# Minibinder interactions with HrtA

Target, the putative hemin import ATP-binding protein HrtA from Bacillota: MEICRLVNVKKSYESGEEVTPIEQVSLIINSGDFICIEGPSGIGKSTLLYIIGGLLDATSGDIYIDGKNINTMTDKELTDIRGDKIGFIFQDSNLIQALTIEENLLFVQSMSCKKKDYTQIKYYLTRLGLWERRNYLPSEISGGQRRRAMVACALIKDPLLILADEPTNDLDEHWAKEVLSLLSEAVDNGKSVVLVTHNTHWAEKAHLRFDLSQGVLYRKI

Starting minibinder, 67 residues: MTLEEIKKKYEEHKKINPSPNVLPDFLEENPEVSVKDFFFYLYFDDGFELSLKLSPEAVELIRNFIR

Predicted complex (target, then binder):
């Protein structure tokens, strides 16, 4: 079952000169897929994830999420897609500094149409070793703890599609394995994961592997 | 409304109406902008570095959203 499809997607930027980090990308993401996209830092992997997630408009091409072209969606449909169906683990921290860790998870839940689920908050914070720190501000916890809180934020809304930009960055081996275990569990439950990383160890766990080079995806397996 | 359209609208608002209460003022003056979409924009595009500069009223607006 298809969750997301890209058809000849291009992204160009004009800032004095034209830069095209995504030249032509087509990709089908099915339920239960664990996809890894590899490539050097700064080549356009985050741009591609943002486009897949509907967070960044493509310059041209078509993007379908849950069977519907995003260019034909109403404002309501776009809000629901972004709030309910897509979980994003960002490379940089996007935790709200004025809110506790628990409040950050509640904020992400509130962007969805789903009911708040405090049991799931406790579940993810416990799995990620953050339950005792749930009332702390992001500035009061370590970089690795903030990374794990960001993982919890992405998962808490029970998305169909999880987009992970270097999700194990700043984590020791134990927590990296726990994060990947949570992502694998989502895949086993019929969700889709697209992981961007330069770490060969995590790339080897993917069902499908691609290399992003000069704006084009090349299938590795 | 796309996140890029919300961004453009918010940036123009900030130029015209600089204020410690820019977040609640923006939403009050632009009722056509979905509160969910605006907070989605803040979460994904504007960066949380700006959250360190939020007024107490702006923080309370966010807390009311999560309640």
């Amino acid at each position: 079952m298809e969750i997301c499809r890209l058809v000849n997607v291009k992204k160009s930027y004009e800032s004095g000169e034209e830069v095209t980090p995504i030249e032509q990308v087509s990709l089908i993401i099915n339920s239960g897929d664990f996809i890894c996209i590899e490539g050097p830092s700064g080549i356009g992997k985050s741009t591609l994830l943002y486009i897949i997630g509907g967070l960044l408009d493509a310059t041209s091409g078509d993007i379908y999420i849950d069977g519907k072209n995003i260019n034909t969606m109403t404002d309501k449909e776009l809000t629901d897609i972004r709030g309910d169906k897509i979980g994003f683990i960002f490379q940089d921290s996007n935790l709200i500094q004025a809110l506790t860790i628990e409040e950050n998870l509640l904020f992400v839940q509130s962007m969805s149409c789903k009911k708040k689920d405090y049991t799931q908050i406790k579940y993810y914070l416990t799995r990620l070793g953050l339950w005792e720190r749930r009332n702390y501000l992001p500035s009061e916890i370590s970089g690795g703890q903030r990374r794990r809180a960001m993982v919890a934020c992405a998962l808490i809304k029970d998305p169909l599609l999880i987009l992970a930009d270097e999700p194990t960055n700043d984590l020791d081996e134990h927590w990296a394995k726990e994060v990947l275990s949570l992502l694998s569990e989502a895949v086993d439950n019929g969700k889709s994961v697209v992981l961007v990383t330069h770490n060969t160890h995590w790339a080897e766990k993917a069902h499908l592997r691609f290399d992003l080079s000069q704006g084009v995806l090349y299938r590795k397996i | 409304m796309t996140l890029e359209e919300i961004k453009k609208k918010y940036e123009e608002h900030k130029k015209i109406n600089p204020s410690p209460n820019v977040l609640p003022d923006f939403l009050e003056e632009n009722p056509e902008v979905s509160v969910k979409d605006f907070f989605f924009y803040l979460y994904f595009d504007d960066g949380f570095e700006l959250s360190l500069k939020l007024s107490p009223e702006a923080v309370e607006l966010i807390r009311n959203f999560i309640r």

The site combines a hydrophobic patch on the target (Leu55, Phe90, Phe107 and Met111) with polar neighbors such as Asp75, Arg82, Asn94 and Glu103. The binder covers it mainly with its third and fourth helices. All structures and effects here come from a predictive model, with nothing measured in the laboratory. Each design mutates the parent sequence, meaning the best binder up to that point.

## Helix 3 and the central patch

The first design, p.Thr2Ser/p.Phe44Tyr/p.Asp45Tyr, is predicted to be beneficial and becomes the parent sequence. Binder Phe44 lies against target Leu55, Phe88 and Phe90; tyrosine keeps the Leu55 contact and adds a hydrogen bond to target Lys157. Binder Asp45 has no stable partner, whereas Tyr45 rests on target Arg82 and hydrogen-bonds to it. In the binder's opening loop, Ser2 bonds to target Asp75, while threonine only grazes target Asp57. Any of these mutations could contribute.

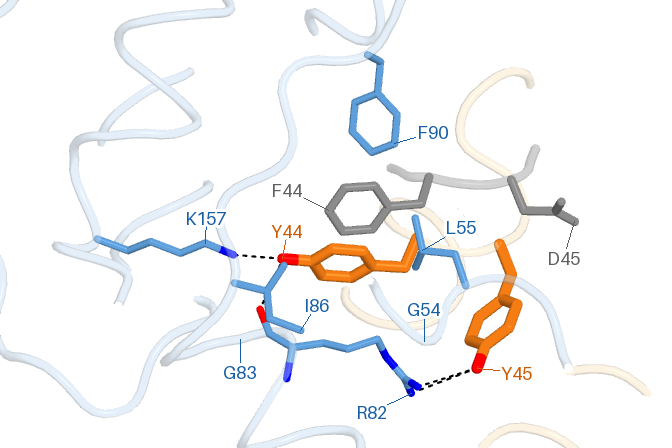
Mutations p.Phe44Tyr/p.Asp45Tyr, with old side chains in gray, new ones in orange and target residues, including Leu55, Arg82 and Lys157, in blue. In every panel, a dashed line is a polar contact in that particular model; a bond that most other predictions lack is treated as absent in the text.

With p.Tyr44Gln, the predicted effect is strongly negative. Glutamine touches target Leu55 and Phe90 but loses the bond to Lys157, and the binder shifts position. A polar tip alone apparently cannot replace a rigid ring that holds a hydroxyl far from the backbone.

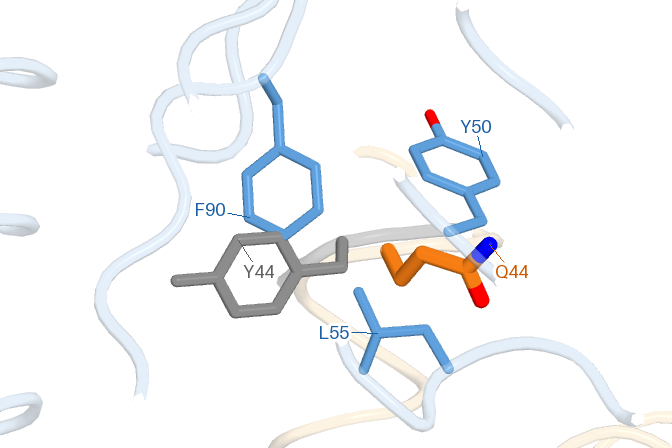
The p.Tyr44Gln mutation near target Tyr50, Leu55 and Phe90, with the old binder superposed on the new pose.

The p.Phe39Trp design scores below the parent sequence. Either ring at this helix 3 position meets target Phe107, so the local contacts offer little explanation. Binder Phe40 loses touch with target Thr79, perhaps because the larger indole disturbs its surroundings.

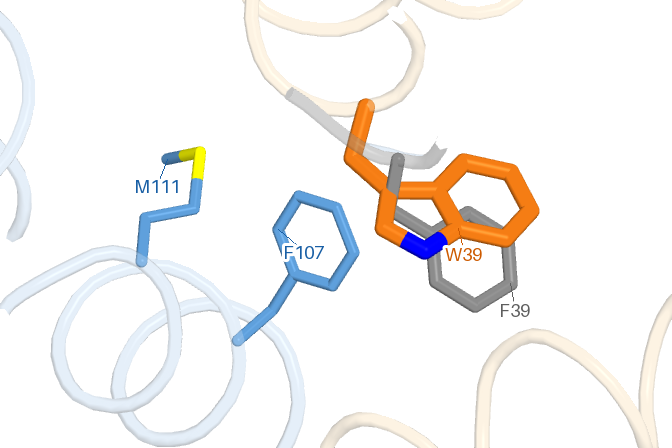
The p.Phe39Trp mutation beside target Phe107 and Met111.

The calculation disfavors p.Phe39Trp/p.Phe40Leu/p.Leu50Lys. Binder Trp39 again meets target Phe107, while Leu40 keeps target Gly83 and Met111 and trades Thr79 for Arg82. In the loop after helix 3, Lys50 gives up leucine's contacts with target Ile96 and Phe107, a greasy surface ill suited to a charge. Since Trp39 is deleterious alone, the other mutations' effects remain uncertain.

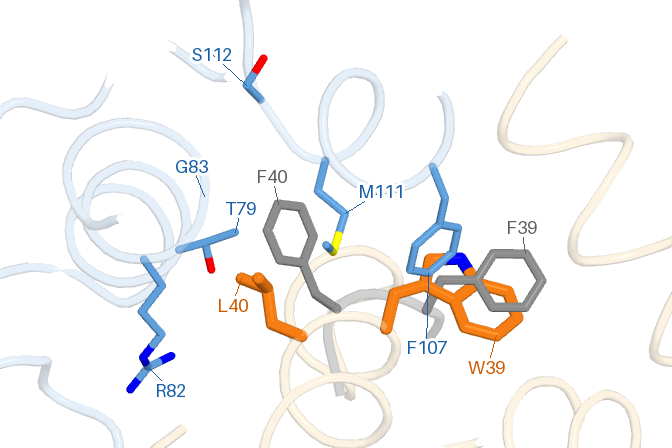
Mutations p.Phe39Trp/p.Phe40Leu near target Thr79, Arg82, Phe107 and Met111.

## The C-terminal edge and the aromatic contacts

The p.Arg67Lys mutation is predicted to be neutral and is not retained. The binder's terminal arginine makes a backbone hydrogen bond with target Lys116, which lysine merely brushes. That peripheral bond seems to matter little.

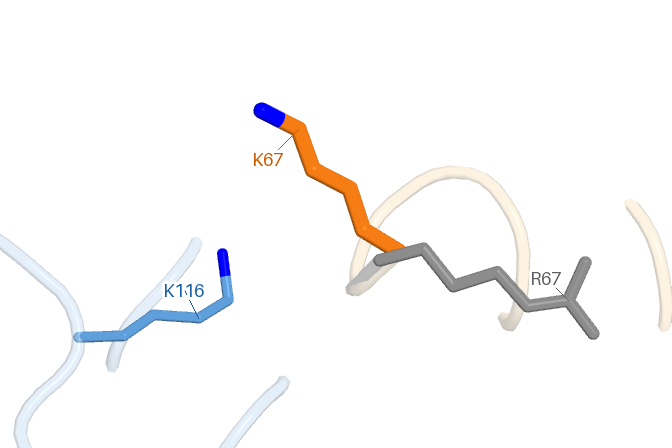
The p.Arg67Lys mutation next to target Lys116.

For p.Tyr44His, the predicted effect is negative, though milder than with glutamine. Histidine lies against target Leu55 and Phe90 without bonding to Lys157. Its ring may preserve some of tyrosine's fit while being too short to supply the polar link.

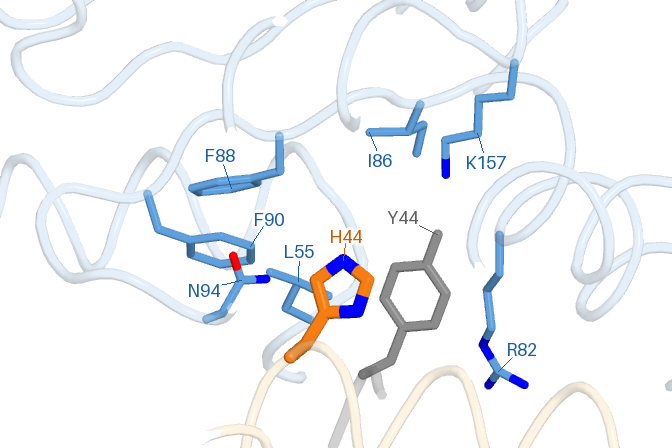
The p.Tyr44His mutation among target Leu55, Phe90 and Lys157.

The p.Tyr45Gln/p.Phe65Val design scores far below the parent sequence. Binder Gln45 leaves target Arg82 and hydrogen-bonds to the backbone of target Leu55. On helix 4, Phe65 spans target Phe107, Ser110 and Met111; valine keeps Phe107 and bonds to Ser110 through its own backbone, but loses Met111. Two broad rings disappear together, so neither loss can be singled out.

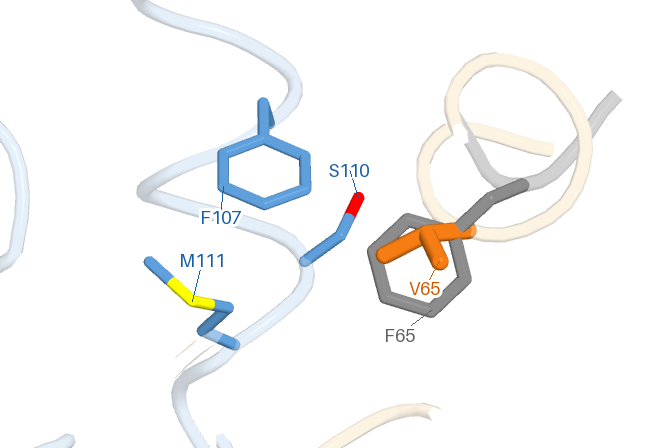
The p.Phe65Val mutation facing target Phe107, Ser110 and Met111.

The combination p.Tyr43Leu/p.Arg67Gln is predicted to be deleterious. Binder Tyr43, on helix 3, hydrogen-bonds to target Asn94 and reaches Phe107, Val108 and Met111. Leucine loses that bond and the Val108 contact, while binder Gln67 scarcely meets target Lys116. Position 43 is the likelier cause, since the terminal bond is also lost in the neutral Lys67 design.

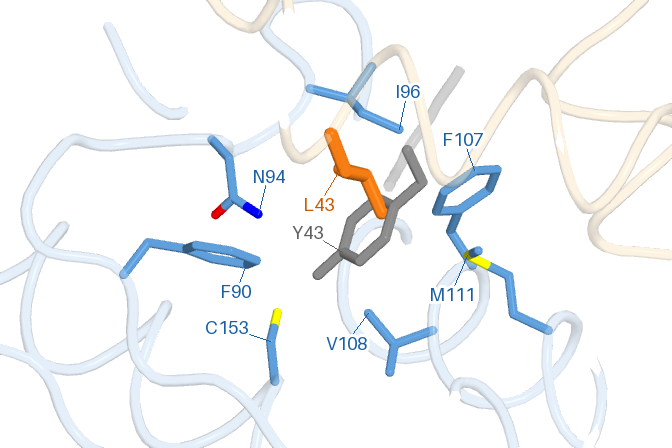
The p.Tyr43Leu mutation among target Asn94, Phe107, Val108 and Met111.

On its own, p.Phe65Leu is disfavored by the calculation. Leucine only skims target Phe107 and Ser110 and misses Met111. Hydrophobicity seems insufficient here without the breadth of the phenyl ring.

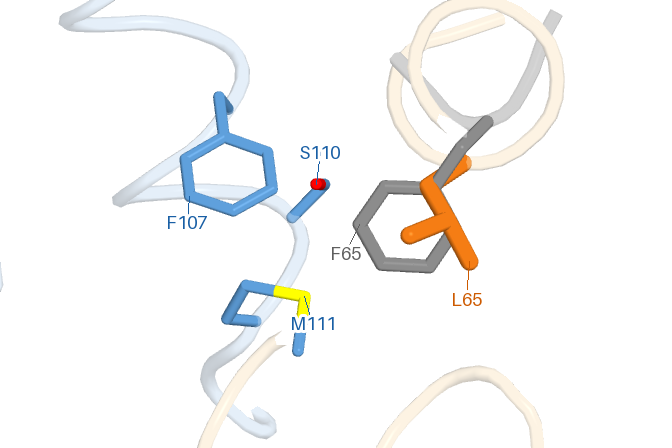
The p.Phe65Leu mutation opposite target Phe107, Ser110 and Met111.

The p.Phe65Tyr design also scores below the parent sequence. Tyrosine keeps target Phe107 and Ser110 and hydrogen-bonds to the Ser110 backbone, but loses Met111. Binder Tyr45 also drops its bond to target Arg82. As with leucine, the lost methionine contact may be costly, and the added bond does not compensate.

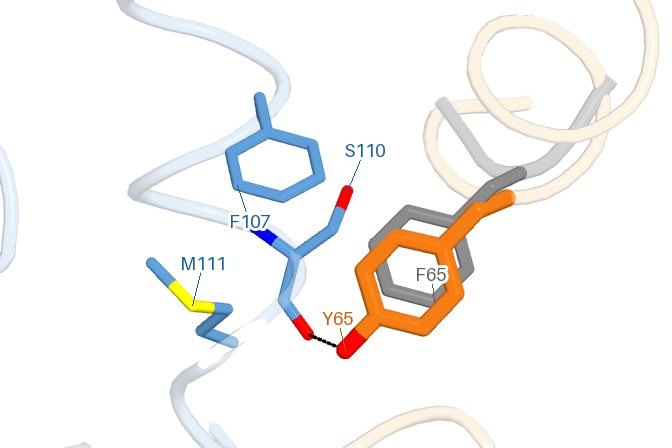
The p.Phe65Tyr mutation alongside target Phe107, Ser110 and Met111.

For p.Phe39Met/p.Tyr44Leu/p.Phe65Ala, the predicted effect is strongly negative. Binder Met39 still meets target Phe107. Leu44 touches target Leu55, Arg82 and Phe90 but cannot hydrogen-bond to Lys157, and Ala65 has no lasting contact. This agrees with the single mutations at positions 44 and 65, while leaving methionine's effect unresolved.

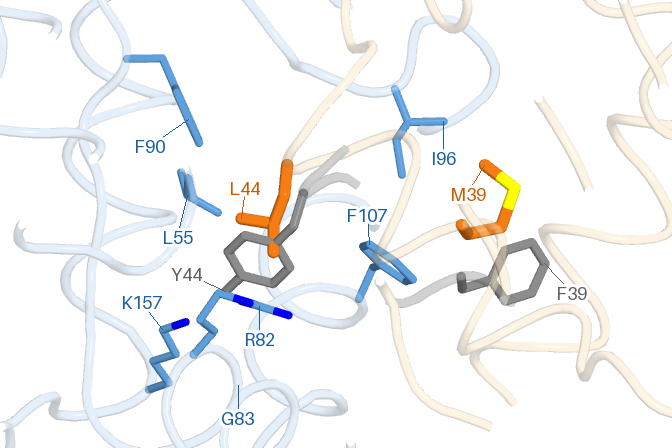
Mutations p.Phe39Met/p.Tyr44Leu near target Leu55, Phe90, Phe107 and Lys157.

The calculation strongly disfavors p.Tyr43Ser. Only a hydrogen bond from the binder backbone to target Asn94 remains, with tyrosine's packing against Asn94, Phe107, Val108 and Met111 gone. Serine retains a hydroxyl but probably leaves the middle of the site unfilled.

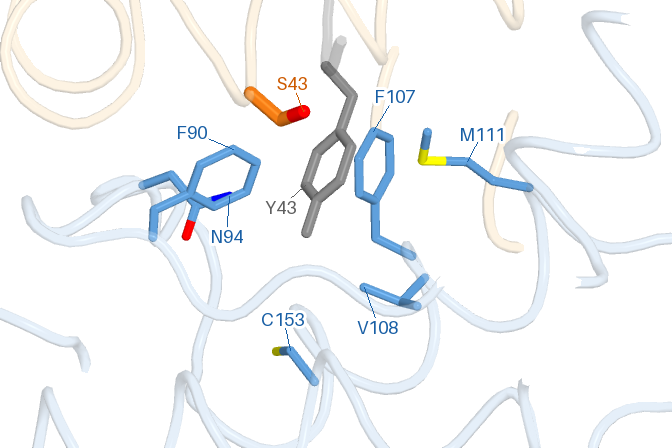
The p.Tyr43Ser mutation among target Phe90, Asn94, Phe107, Val108 and Met111.

## The loop at position 50 and the face of helix 3

The p.Leu50Trp design scores above the parent sequence and replaces it. Tryptophan keeps leucine's contact with target Ile96 while giving up Phe107. Binder Tyr43 and Ser51 now also meet Ile96, and binder Leu52 reaches target Gln97. The large nonpolar ring may help settle this binder loop against the target loop.

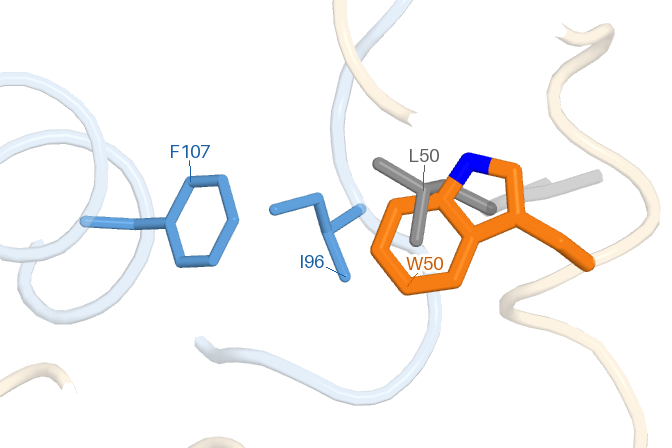
The p.Leu50Trp mutation beside target Ile96 and Phe107.

The predicted effect of p.Lys36Arg/p.Asp46Ala is positive, and both mutations are carried forward. On helix 3, Arg36 retains lysine's packing and hydrogen bond to target Met111, loses Ser112 and adds a salt bridge with target Asp80, despite the like charge of target Lys76 nearby. Binder loop position 46 has no stable contact before or after. The salt bridge is a plausible cause, though removing aspartate could help indirectly.

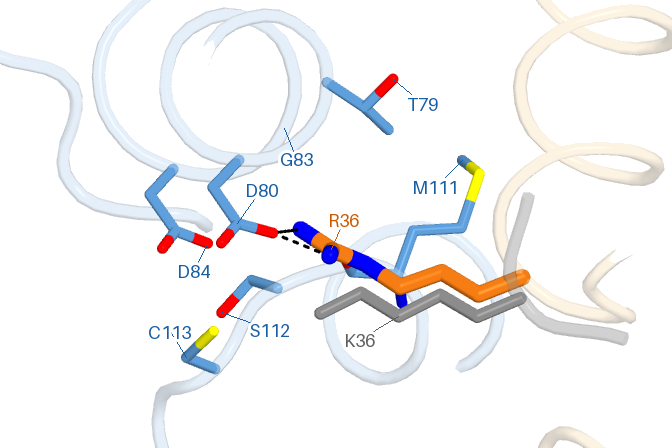
The p.Lys36Arg mutation near target Asp80, Met111 and Ser112.

The p.Arg36Leu/p.Phe40Ile/p.Lys53Asn design is favored by the calculation and becomes the parent sequence. Binder Leu36 gives up the Asp80 salt bridge and the bond to Met111, escapes the charge of Lys76, and lies against target Thr79 and Met111. Ile40 keeps target Arg82 and Met111 but releases Leu55 and Gly83; binder loop position 53 stays out of steady contact. Binder Asp37 gains a hydrogen bond to target Thr79, and Tyr43 trades target Ile96 for Phe90. Compact nonpolar residues may seat the helix better, but no mutation is isolated.

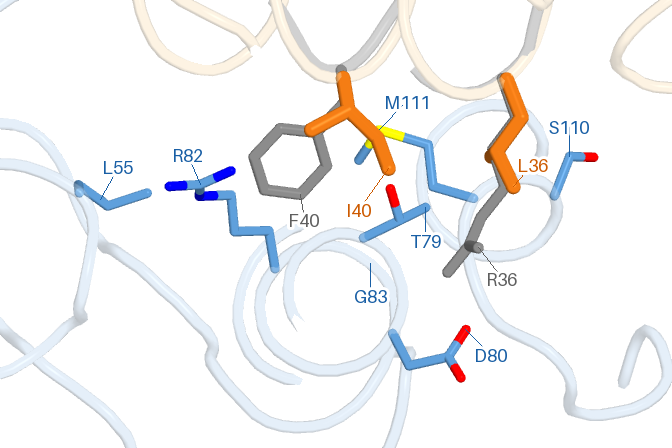
Mutations p.Arg36Leu/p.Phe40Ile near target Thr79, Asp80, Arg82 and Met111.

The combination p.Leu36Gln/p.Tyr43Ile/p.Ile66Gln is predicted to be strongly deleterious. Binder Gln36 keeps target Thr79 and replaces packing on Met111 with a bond to its backbone. Ile43 loses tyrosine's packing against target Phe90, Asn94 and Val108. On helix 4, Gln66 touches only target Ser110, abandoning isoleucine's contacts with Glu103, Leu106, Phe107 and Lys116. Reduced nonpolar coverage at several positions probably contributes.

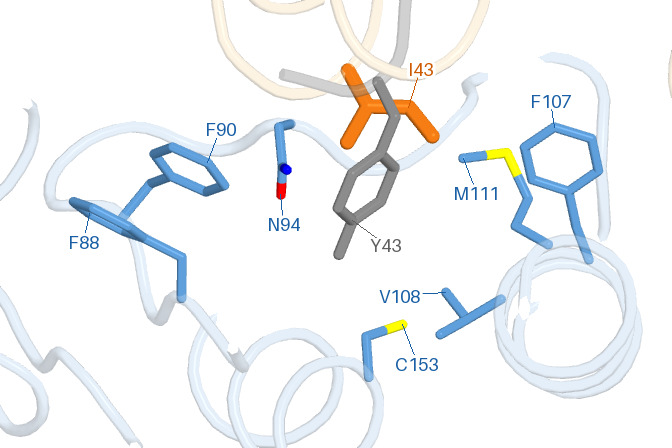
The p.Tyr43Ile mutation among target Phe90, Asn94, Phe107 and Val108.

## What the site asks of a binder

The best design is the one produced by p.Arg36Leu/p.Phe40Ile/p.Lys53Asn, which scores far above the starting sequence and has a confidently predicted interface.

Its sequence: MSLEEIKKKYEEHKKINPSPNVLPDFLEENPEVSVLDFFIYLYYYAGFEWSLNLSPEAVELIRNFIR

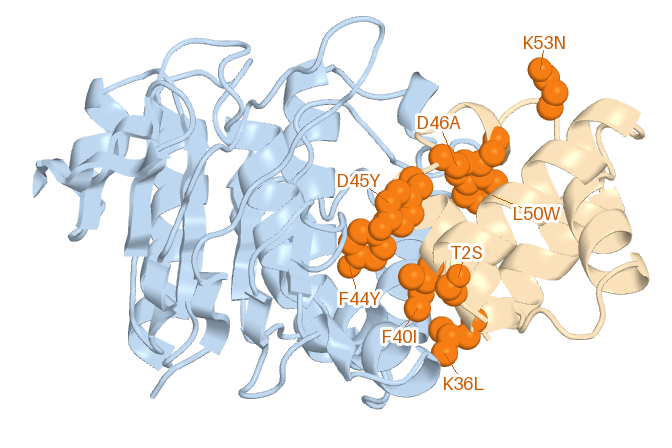
The whole final complex, with the target pale blue, the binder pale orange and side chains that differ from the start as orange spheres.

The predictions favor an aromatic core with well-placed polar tips. Binder Tyr43 fills the space around target Phe90, Phe107, Val108 and Met111. Tyr44 combines packing on target Leu55 with a hydrogen bond to Lys157, and Phe65 spans target Phe107, Ser110 and Met111. Binder position 39 prefers phenylalanine to tryptophan, whereas position 50 favors tryptophan against target Ile96.

Support for Tyr45, nonpolar Leu36 and Ile40 beside target Met111, and Ile66 against target Leu106 and Phe107 comes only from combined mutations. Around this core, binder Asp37 bonds to target Thr79 and Arg63 pairs with target Glu103, though neither is tested by mutation.

The calculations argue against smaller side chains at binder positions 43, 44 and 65, and against adding a hydroxyl to Phe65. A new hydrogen bond is not enough to justify a mutation that gives up close nonpolar contact.